Q: The target is a bacterial ABM domain-containing protein: MIARIWRASATPEGADGYERHFTGAVLPSLRGVAGHRGAYLLRRDADGRVEIEVMTLWDSMDAIRRFAGDDPATAVVEPAARAVLLGYDTTVTHHTVSVSHGDLQ

The starting nanobody, numbered sequentially along its chain, is: QVQLQESGGGLVQAGGSLRLSCAASRSLDENYLVNWYRQPPGMQRELVATINYNGKTAYADSVKGRFTISRDRARNTVYLQMNSLKPEDTGVYYCNAENFTGEGGPWKNYWGQGTQVTVSS

The predicted pose of the binder on its target:
Amino acid sequence: MIARIWRASATPEGADGYERHFTGAVLPSLRGVAGHRGAYLLRRDADGRVEIEVMTLWDSMDAIRRFAGDDPATAVVEPAARAVLLGYDTTVTHHTVSVSHGDLQ
Amino acid sequence: QVQLQESGGGLVQAGGSLRLSCAASRSLDENYLVNWYRQPPGMQRELVATINYNGKTAYADSVKGRFTISRDRARNTVYLQMNSLKPEDTGVYYCNAENFTGEGGPWKNYWGQGTQVTVSS
Repeated sequence: MIARIWRASATPEGADGYERHFTGAVLPSLRGVAGHRGAYLLRRDADGRVEIEVMTLWDSMDAIRRFAGDDPATAVVEPAARAVLLGYDTTVTHHTVSVSHGDLQ
Repeated sequence: QVQLQESGGGLVQAGGSLRLSCAASRSLDENYLVNWYRQPPGMQRELVATINYNGKTAYADSVKGRFTISRDRARNTVYLQMNSLKPEDTGVYYCNAENFTGEGGPWKNYWGQGTQVTVSS
């Protein structure tokens, strides 16, 4: 299993807007991709800024290429996301999940 | 590599104003956030204000309505206008450039040396 990690920064209002974009557009687009296993939207509030981390879980790099294209390290950032963010990763990292445990799978 | 130089710190009376400047050694493109941090005496650094390439801003609640971050891209300079200063605004103010596109690596941070701001009652 592969974890794909993307990071962004927003205002509190921008983070709420990104969350709406994530639930309304991003999650639906992932639902149809074979080999997609799950997604987490994480946020850490700091006074005046919200730090965002999205972790998506995948069976393989091939599954990721079906979503992200031939250069899988390139982030998929739609115009609606760009409109609400202060800054964001243009490239992502991929991690082998070496250990997993618990009910959140 | 980015080098940052702050200026404009000093001693000011409560209710006064001060403008800090942060000069960057080169132009910062759309992949950078520019931040002002401050370190009050005996405390950790705290974020004060952020500006992105397109001029979108964020502020700590403690400074909203009193401080304004702005940039002059032609001069490679970011400003912090500080109005209605209070003794609790006293601290060392640091400019920080945050590169959020580190090509699959962690975001890189570049720090200035800091400028002292002292607000007397």

A: The structures and binding effects that follow, however plausible, are predicted rather than measured.

Q: Would p.Asn52Leu + p.Phe100Arg + p.Thr101Leu hurt the binder's grip on the target?

A: Yes, it is predicted to weaken binding. In CDR2, Leu52 cannot make Asn52's hydrogen bond to the backbone of target Leu86. In CDR3, Arg100 trades packing on target Gly87 and Tyr88 for backbone hydrogen bonds nearby, and Leu101 adds contact with Tyr88. The pose shifts, and binder Asn35 and Thr50 lose their hydrogen bonds to target Arg49. These losses may outweigh the gains, but no single replacement can be blamed.

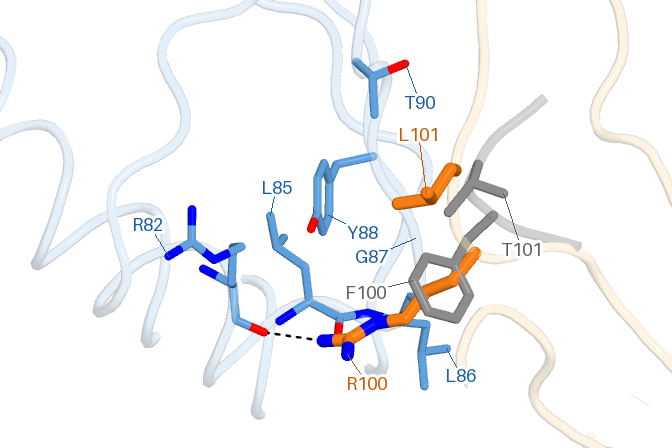
Close-up of p.Phe100Arg + p.Thr101Leu near target Arg82, Leu86, Tyr88 and Thr90, with the old binder laid onto the new pose, old side chains gray, new ones orange and target residues blue. Dashes in these pictures mark polar contacts in a single prediction; the discussion ignores those that don't recur across predictions.

Q: Could p.Thr50Tyr + p.Glu103Asp + p.Gly104Asp boost affinity?

A: No, predicted binding falls sharply, and no reliable complex emerges. Binder Thr50 in CDR2 originally hydrogen-bonds to target Arg49, while CDR3's Glu103 and Gly104 only graze target Thr91. Without a trustworthy structure, the cause stays open.

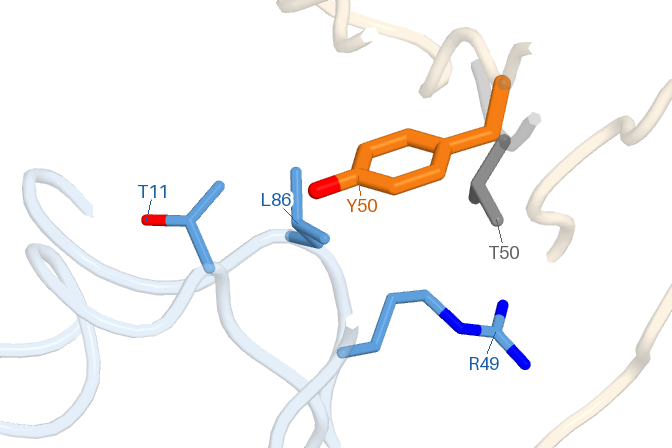
Close-up of p.Thr50Tyr with target Thr11, Arg49 and Leu86.

Q: Does p.Glu98Asp reduce how well the binder holds on?

A: Yes, the predicted hold is greatly reduced, and the mutant has no dependable pose. Glu98 in CDR3 forms a salt bridge with Arg49 on a target strand. Aspartate keeps the charge but is one carbon shorter, which suggests that reach matters here.

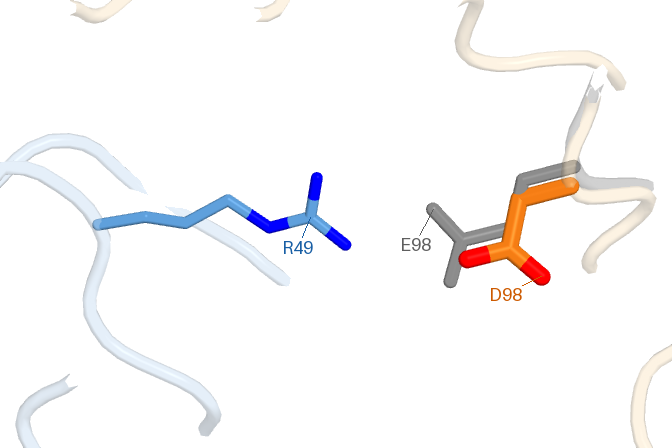
Close-up of p.Glu98Asp with target Arg49.

Q: Would p.Phe100Val hurt the grip?

A: No, binding is expected to hold steady. Binder Phe100 lies against target Gly87 and Tyr88, whereas the smaller valine only brushes Tyr88, Asp89 and Thr90. The ring appears dispensable in this setting, though the starting sequence remains the working design.

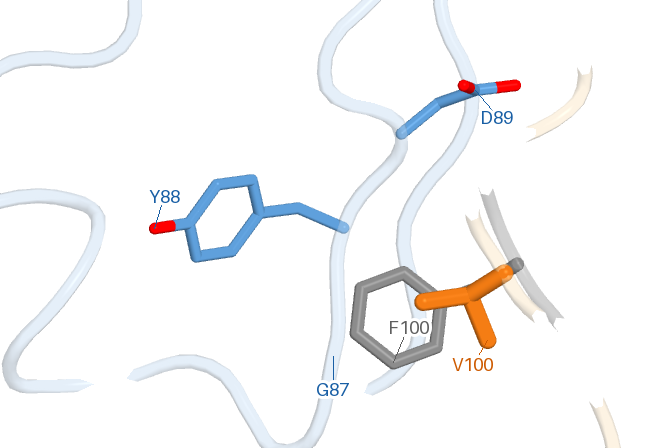
Close-up of p.Phe100Val with target Gly87, Tyr88 and Asp89.

Q: Could p.Lys56Arg strengthen binding?

A: No, predicted binding stays about level. Like lysine, arginine at this CDR2 position rests on target Leu86, and it adds a hydrogen bond to the backbone of Ala83 in a target helix. That bond brings no clear benefit, so the replacement is not kept.

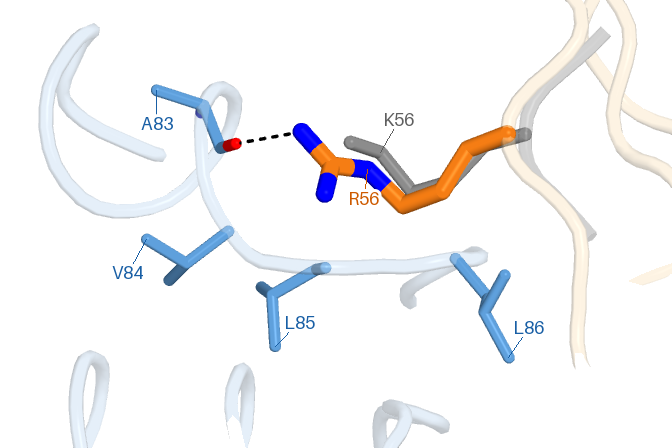
Close-up of p.Lys56Arg with target Ala83, Val84, Leu85 and Leu86.

Q: Does p.Tyr59Phe loosen the hold?

A: No, the predicted hold is essentially unaffected. Either ring at this CDR2 position makes only glancing contact with target Gly48, so the hydroxyl seems to contribute little. The working design keeps Tyr59.

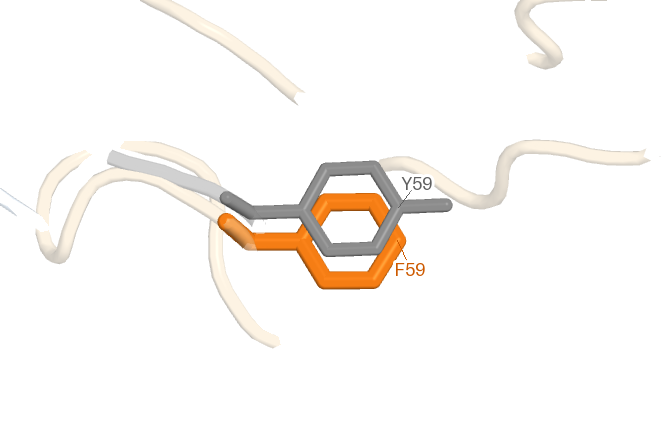
Close-up of p.Tyr59Phe, with no target residue near enough to be drawn.

Q: Would p.Lys56Ile hurt the grip?

A: No, it is predicted to improve it, and this mutant becomes the working design. Isoleucine still packs on target Leu86, and a branched, nonpolar side chain plausibly suits that leucine better than flexible, charged lysine or arginine. Binder Thr50 now also meets Leu86, and binder Trp107 reaches target Tyr88. Binder Asp61 loses a backbone hydrogen bond to target Asp47 but also escapes its like charge.

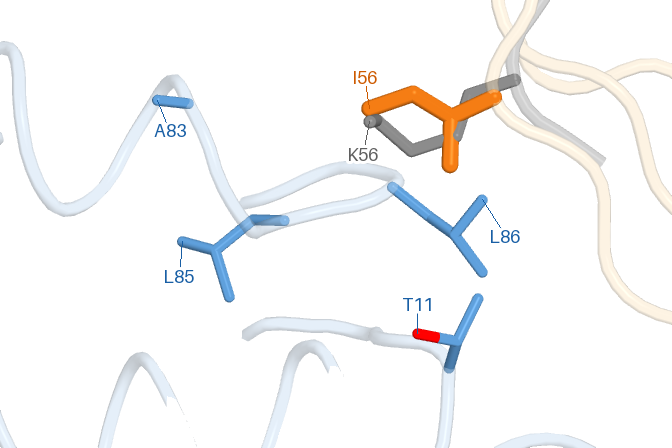
Close-up of p.Lys56Ile with target Thr11, Ala83, Leu85 and Leu86.

Q: Could p.Leu33Ala + p.Phe100Tyr + p.Gly102Asn boost affinity?

A: No, it is expected to reduce binding. In CDR1, shortening Leu33 removes its packing on target Leu86. In CDR3, Tyr100 lies against target Ser9 and Gly87 instead of Gly87 and Tyr88. Asn102 hydrogen-bonds to target Asp89 and Thr91, where glycine bonds only to Thr91. The added polar contacts may not repay the lost nonpolar cover, though the effects cannot be separated.

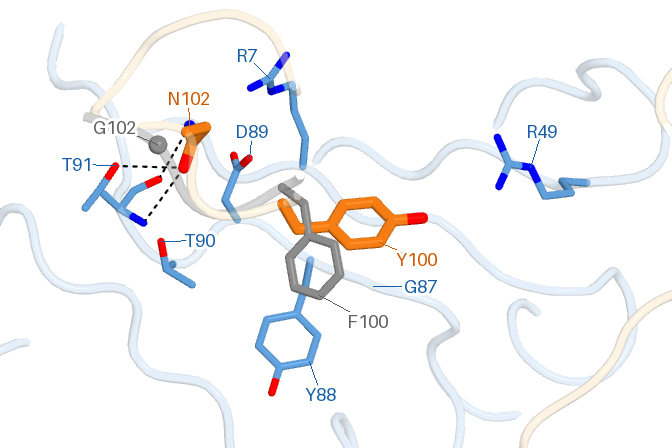
Close-up of p.Phe100Tyr + p.Gly102Asn with target Gly87, Tyr88, Asp89 and Thr91.

Q: Does p.Pro106Tyr reduce the hold?

A: Yes, the modelled hold is weaker. Pro106 in CDR3 only skims target Arg7, and tyrosine finds no lasting contact. Its neighbor Trp107, however, stops packing on target Arg7 and Ala8. Proline's rigid backbone may help position that tryptophan.

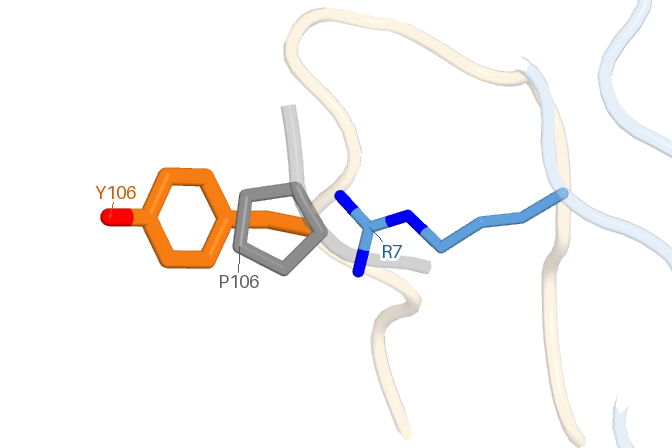
Close-up of p.Pro106Tyr with target Arg7.

Q: Would p.Asn35Ser + p.Thr50Ser + p.Tyr59Gly hurt the grip?

A: Yes, binding is predicted to weaken. Ser35 in CDR1 loses asparagine's hydrogen bond to target Arg49, Ser50 gives up threonine's packing on Arg49 and Leu86, and Gly59 loses the faint touch on target Gly48. All three side chains shrink, and together they probably leave Arg49 and Leu86 less well enclosed.

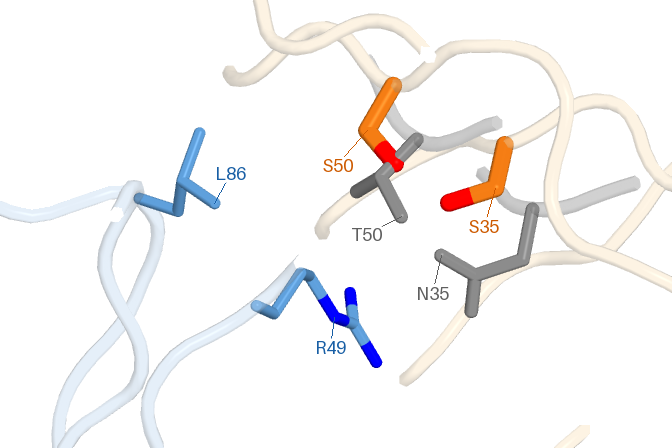
Close-up of p.Asn35Ser + p.Thr50Ser with target Arg49 and Leu86.

Q: Could p.Phe100Ser + p.Pro106Ala + p.Trp107Tyr strengthen binding?

A: No, predicted binding drops steeply. Binder Trp107 spans the target strands at Arg7 to Ser9 and at Gly87 and Tyr88, and hydrogen-bonds to Asp89. Tyrosine holds none of these contacts. Ser100 barely reaches target Gly87 and Tyr88, Ala106 makes no stable contact, and binder Gly105 loses its backbone hydrogen bond to Arg7. Losing the broad indole ring is a plausible cause, but this mutant does not isolate it.

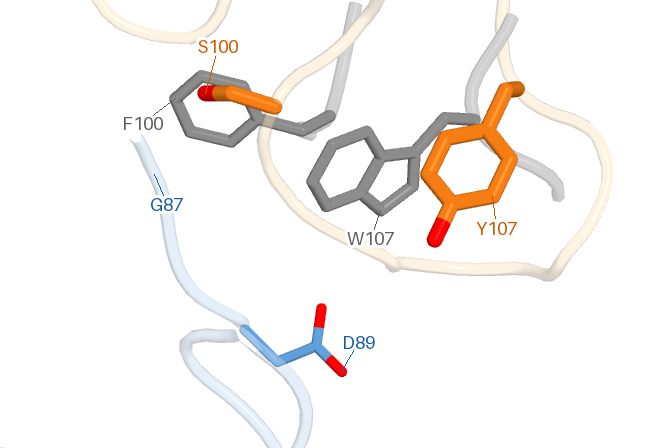
Close-up of p.Phe100Ser + p.Trp107Tyr with target Gly87 and Asp89, the old binder laid onto the new pose.

Q: Does p.Pro106Gly loosen the hold?

A: Yes, the predicted hold is reduced. Glycine grazes target Arg7 as proline does, but binder Trp107 slips off target Ser9, and binder Thr50 off target Leu86. Both a bulky and a tiny substitute disturb Trp107, supporting the inference that proline shapes the loop.

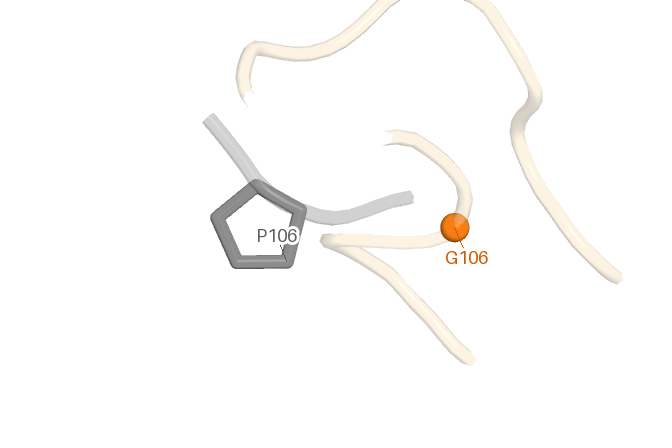
Close-up of p.Pro106Gly, the old binder laid onto the new pose, with no target residue near enough to be drawn.

Q: Would p.Ile56Thr hurt the grip?

A: Yes, it is expected to weaken binding. Threonine still sits against target Leu86, but binder Thr50 loses its contact there, and a new backbone hydrogen bond from binder Gly104 to target Thr91 does not compensate. Threonine is branched too, so isoleucine's advantage probably lies in its larger nonpolar surface.

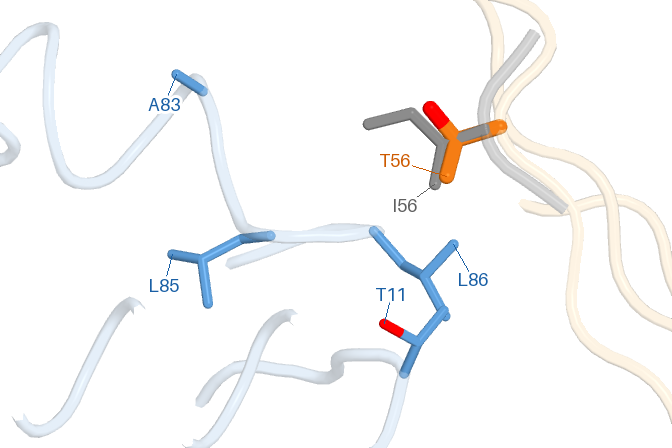
Close-up of p.Ile56Thr with target Thr11, Ala83, Leu85 and Leu86.

Q: Could p.Leu33Phe + p.Gly102Tyr + p.Trp107Tyr boost affinity?

A: No, computed binding is far poorer, with no credible pose. The mutant enlarges the binder residues facing target Leu86 and Thr91 and removes the tryptophan that spans the target's strands. Both mutants carrying Tyr107 fare very badly, which casts suspicion on it, but crowding at the other positions could also contribute.

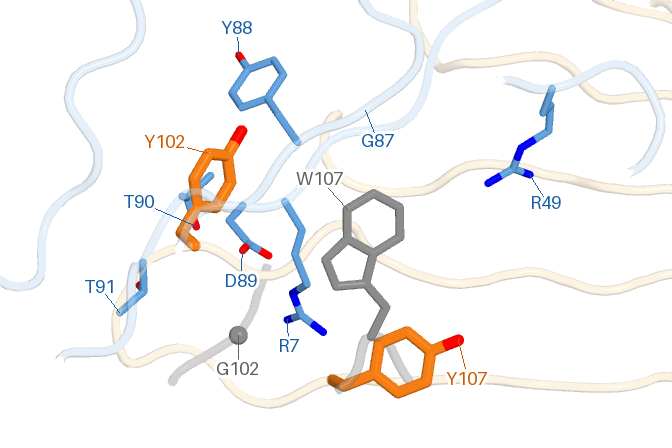
Close-up of p.Gly102Tyr + p.Trp107Tyr with target Arg7, Tyr88, Asp89 and Thr91, the mutant laid onto the earlier design's pose.

Q: Does p.Thr101Arg reduce the hold?

A: Yes, the predicted hold is weaker. Both threonine and arginine at this CDR3 position just brush Thr90 in a target loop, so the local contacts do not explain it. Farther away, binder Leu47 loses its packing on target Asp47, and binder Thr50 on target Leu86.

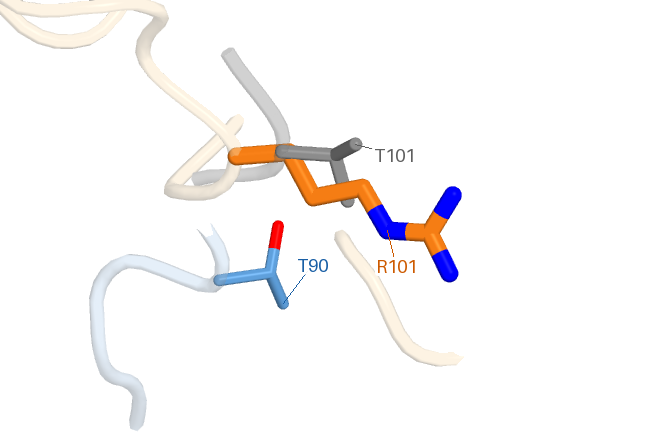
Close-up of p.Thr101Arg with target Thr90.

Q: Would p.Gly55Asp hurt the grip?

A: No, predicted binding holds steady. Neither residue at this CDR2 position keeps contact with the target, so the added charge apparently has little to act on. The working design retains Gly55.

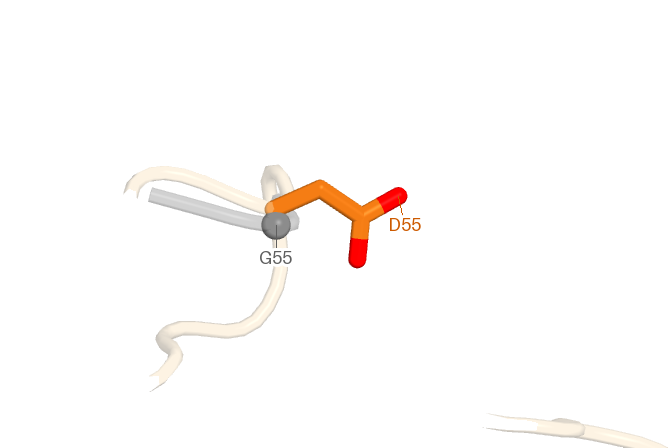
Close-up of p.Gly55Asp, with no target residue near enough to be drawn.

Q: Could p.Thr50Tyr + p.Asn99Asp + p.Glu103Ser strengthen binding?

A: Yes, it is predicted to boost binding, and all three replacements enter the working design. Tyr50 keeps threonine's packing on target Arg49 and Leu86, while position 99 stays clear of the target. Where Glu103 only grazes target Thr91, Ser103 nestles against Asp89 and Thr91 and hydrogen-bonds with Thr91. A small, neutral side chain may fit better beside that acidic loop.

Binder Asn31 and Tyr53 also gain hydrogen bonds to the backbones of target Tyr88 and Arg82, respectively, although binder Leu47 and Trp107 lose some packing. The credit belongs to the set. Tyr50 also appears in the earlier mutant with Asp103 and Asp104, so its effect probably depends on the surrounding sequence.

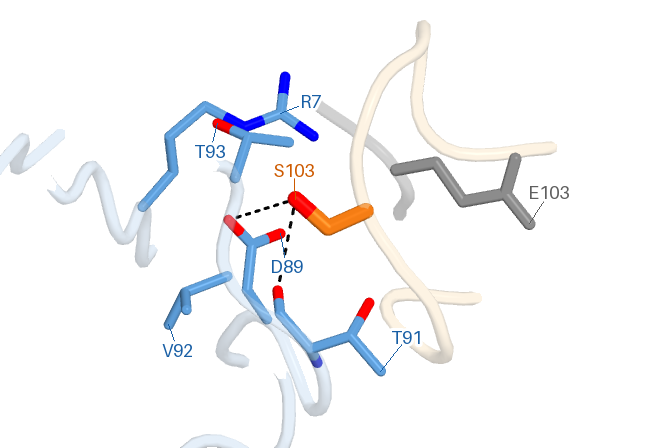
Close-up of p.Glu103Ser with target Arg7, Asp89, Thr91, Val92 and Thr93, the old binder laid onto the new pose.

Q: Does p.Tyr32Ile loosen the hold?

A: No, the predicted hold becomes firmer, and the replacement is kept. Neither residue at this CDR1 position maintains contact with the target, so direct contacts do not account for the gain. It might act through binder neighbors Asn31 and Leu33, but that is conjecture.

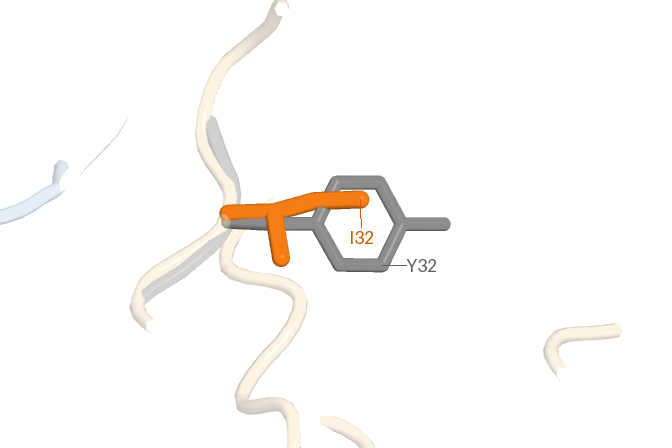
Close-up of p.Tyr32Ile, with no target residue near enough to be drawn.

Q: Which design comes out best overall?

A: The one carrying p.Tyr32Ile + p.Thr50Tyr + p.Lys56Ile + p.Asn99Asp + p.Glu103Ser. It is predicted to bind far better than the start, with a confidently modelled interface.

Its sequence is: QVQLQESGGGLVQAGGSLRLSCAASRSLDENILVNWYRQPPGMQRELVAYINYNGITAYADSVKGRFTISRDRARNTVYLQMNSLKPEDTGVYYCNAEDFTGSGGPWKNYWGQGTQVTVSS

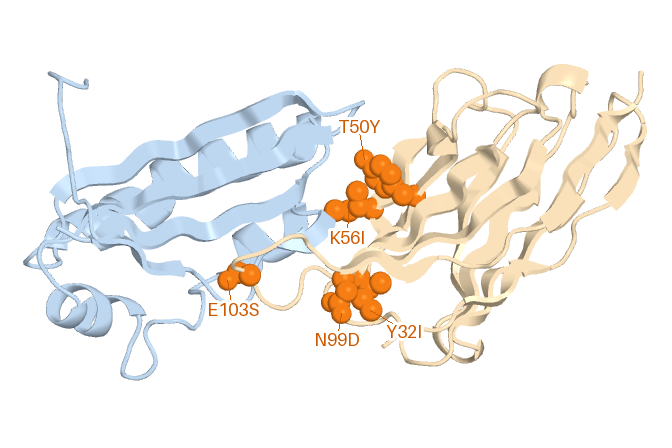
The whole final complex, with the target pale blue, the binder pale orange and side chains that differ from the start as orange spheres.

Q: What does this target want from a binder?

A: The predictions favor covering three areas. At target Arg49, they favor full-length Glu98 for the salt bridge, supported by Asn35's hydrogen bond and Tyr50's packing. Around target Leu86, they favor nonpolar cover from Leu33, Tyr50 and especially Ile56, with binder Asn31, Asn52, Tyr53 and Asn54 hydrogen-bonding to the nearby target backbone. Across target Arg7 to Ser9 and Gly87 to Thr91, they favor Trp107's broad ring, rigid Pro106 beside it, and small residues such as Gly102 and Ser103 against the target loop. Binder Phe100 packs here too, though valine is tolerated in the starting design. Just off the interface, they prefer Ile32 to tyrosine.

They argue against shortening Glu98, replacing Pro106, making position 56 polar or charged, and putting arginine at 101. Combinations that remove Trp107 or trim the side chains around target Arg49 and Leu86 also fare poorly, and extra hydrogen bonds alone do not reliably improve predicted binding.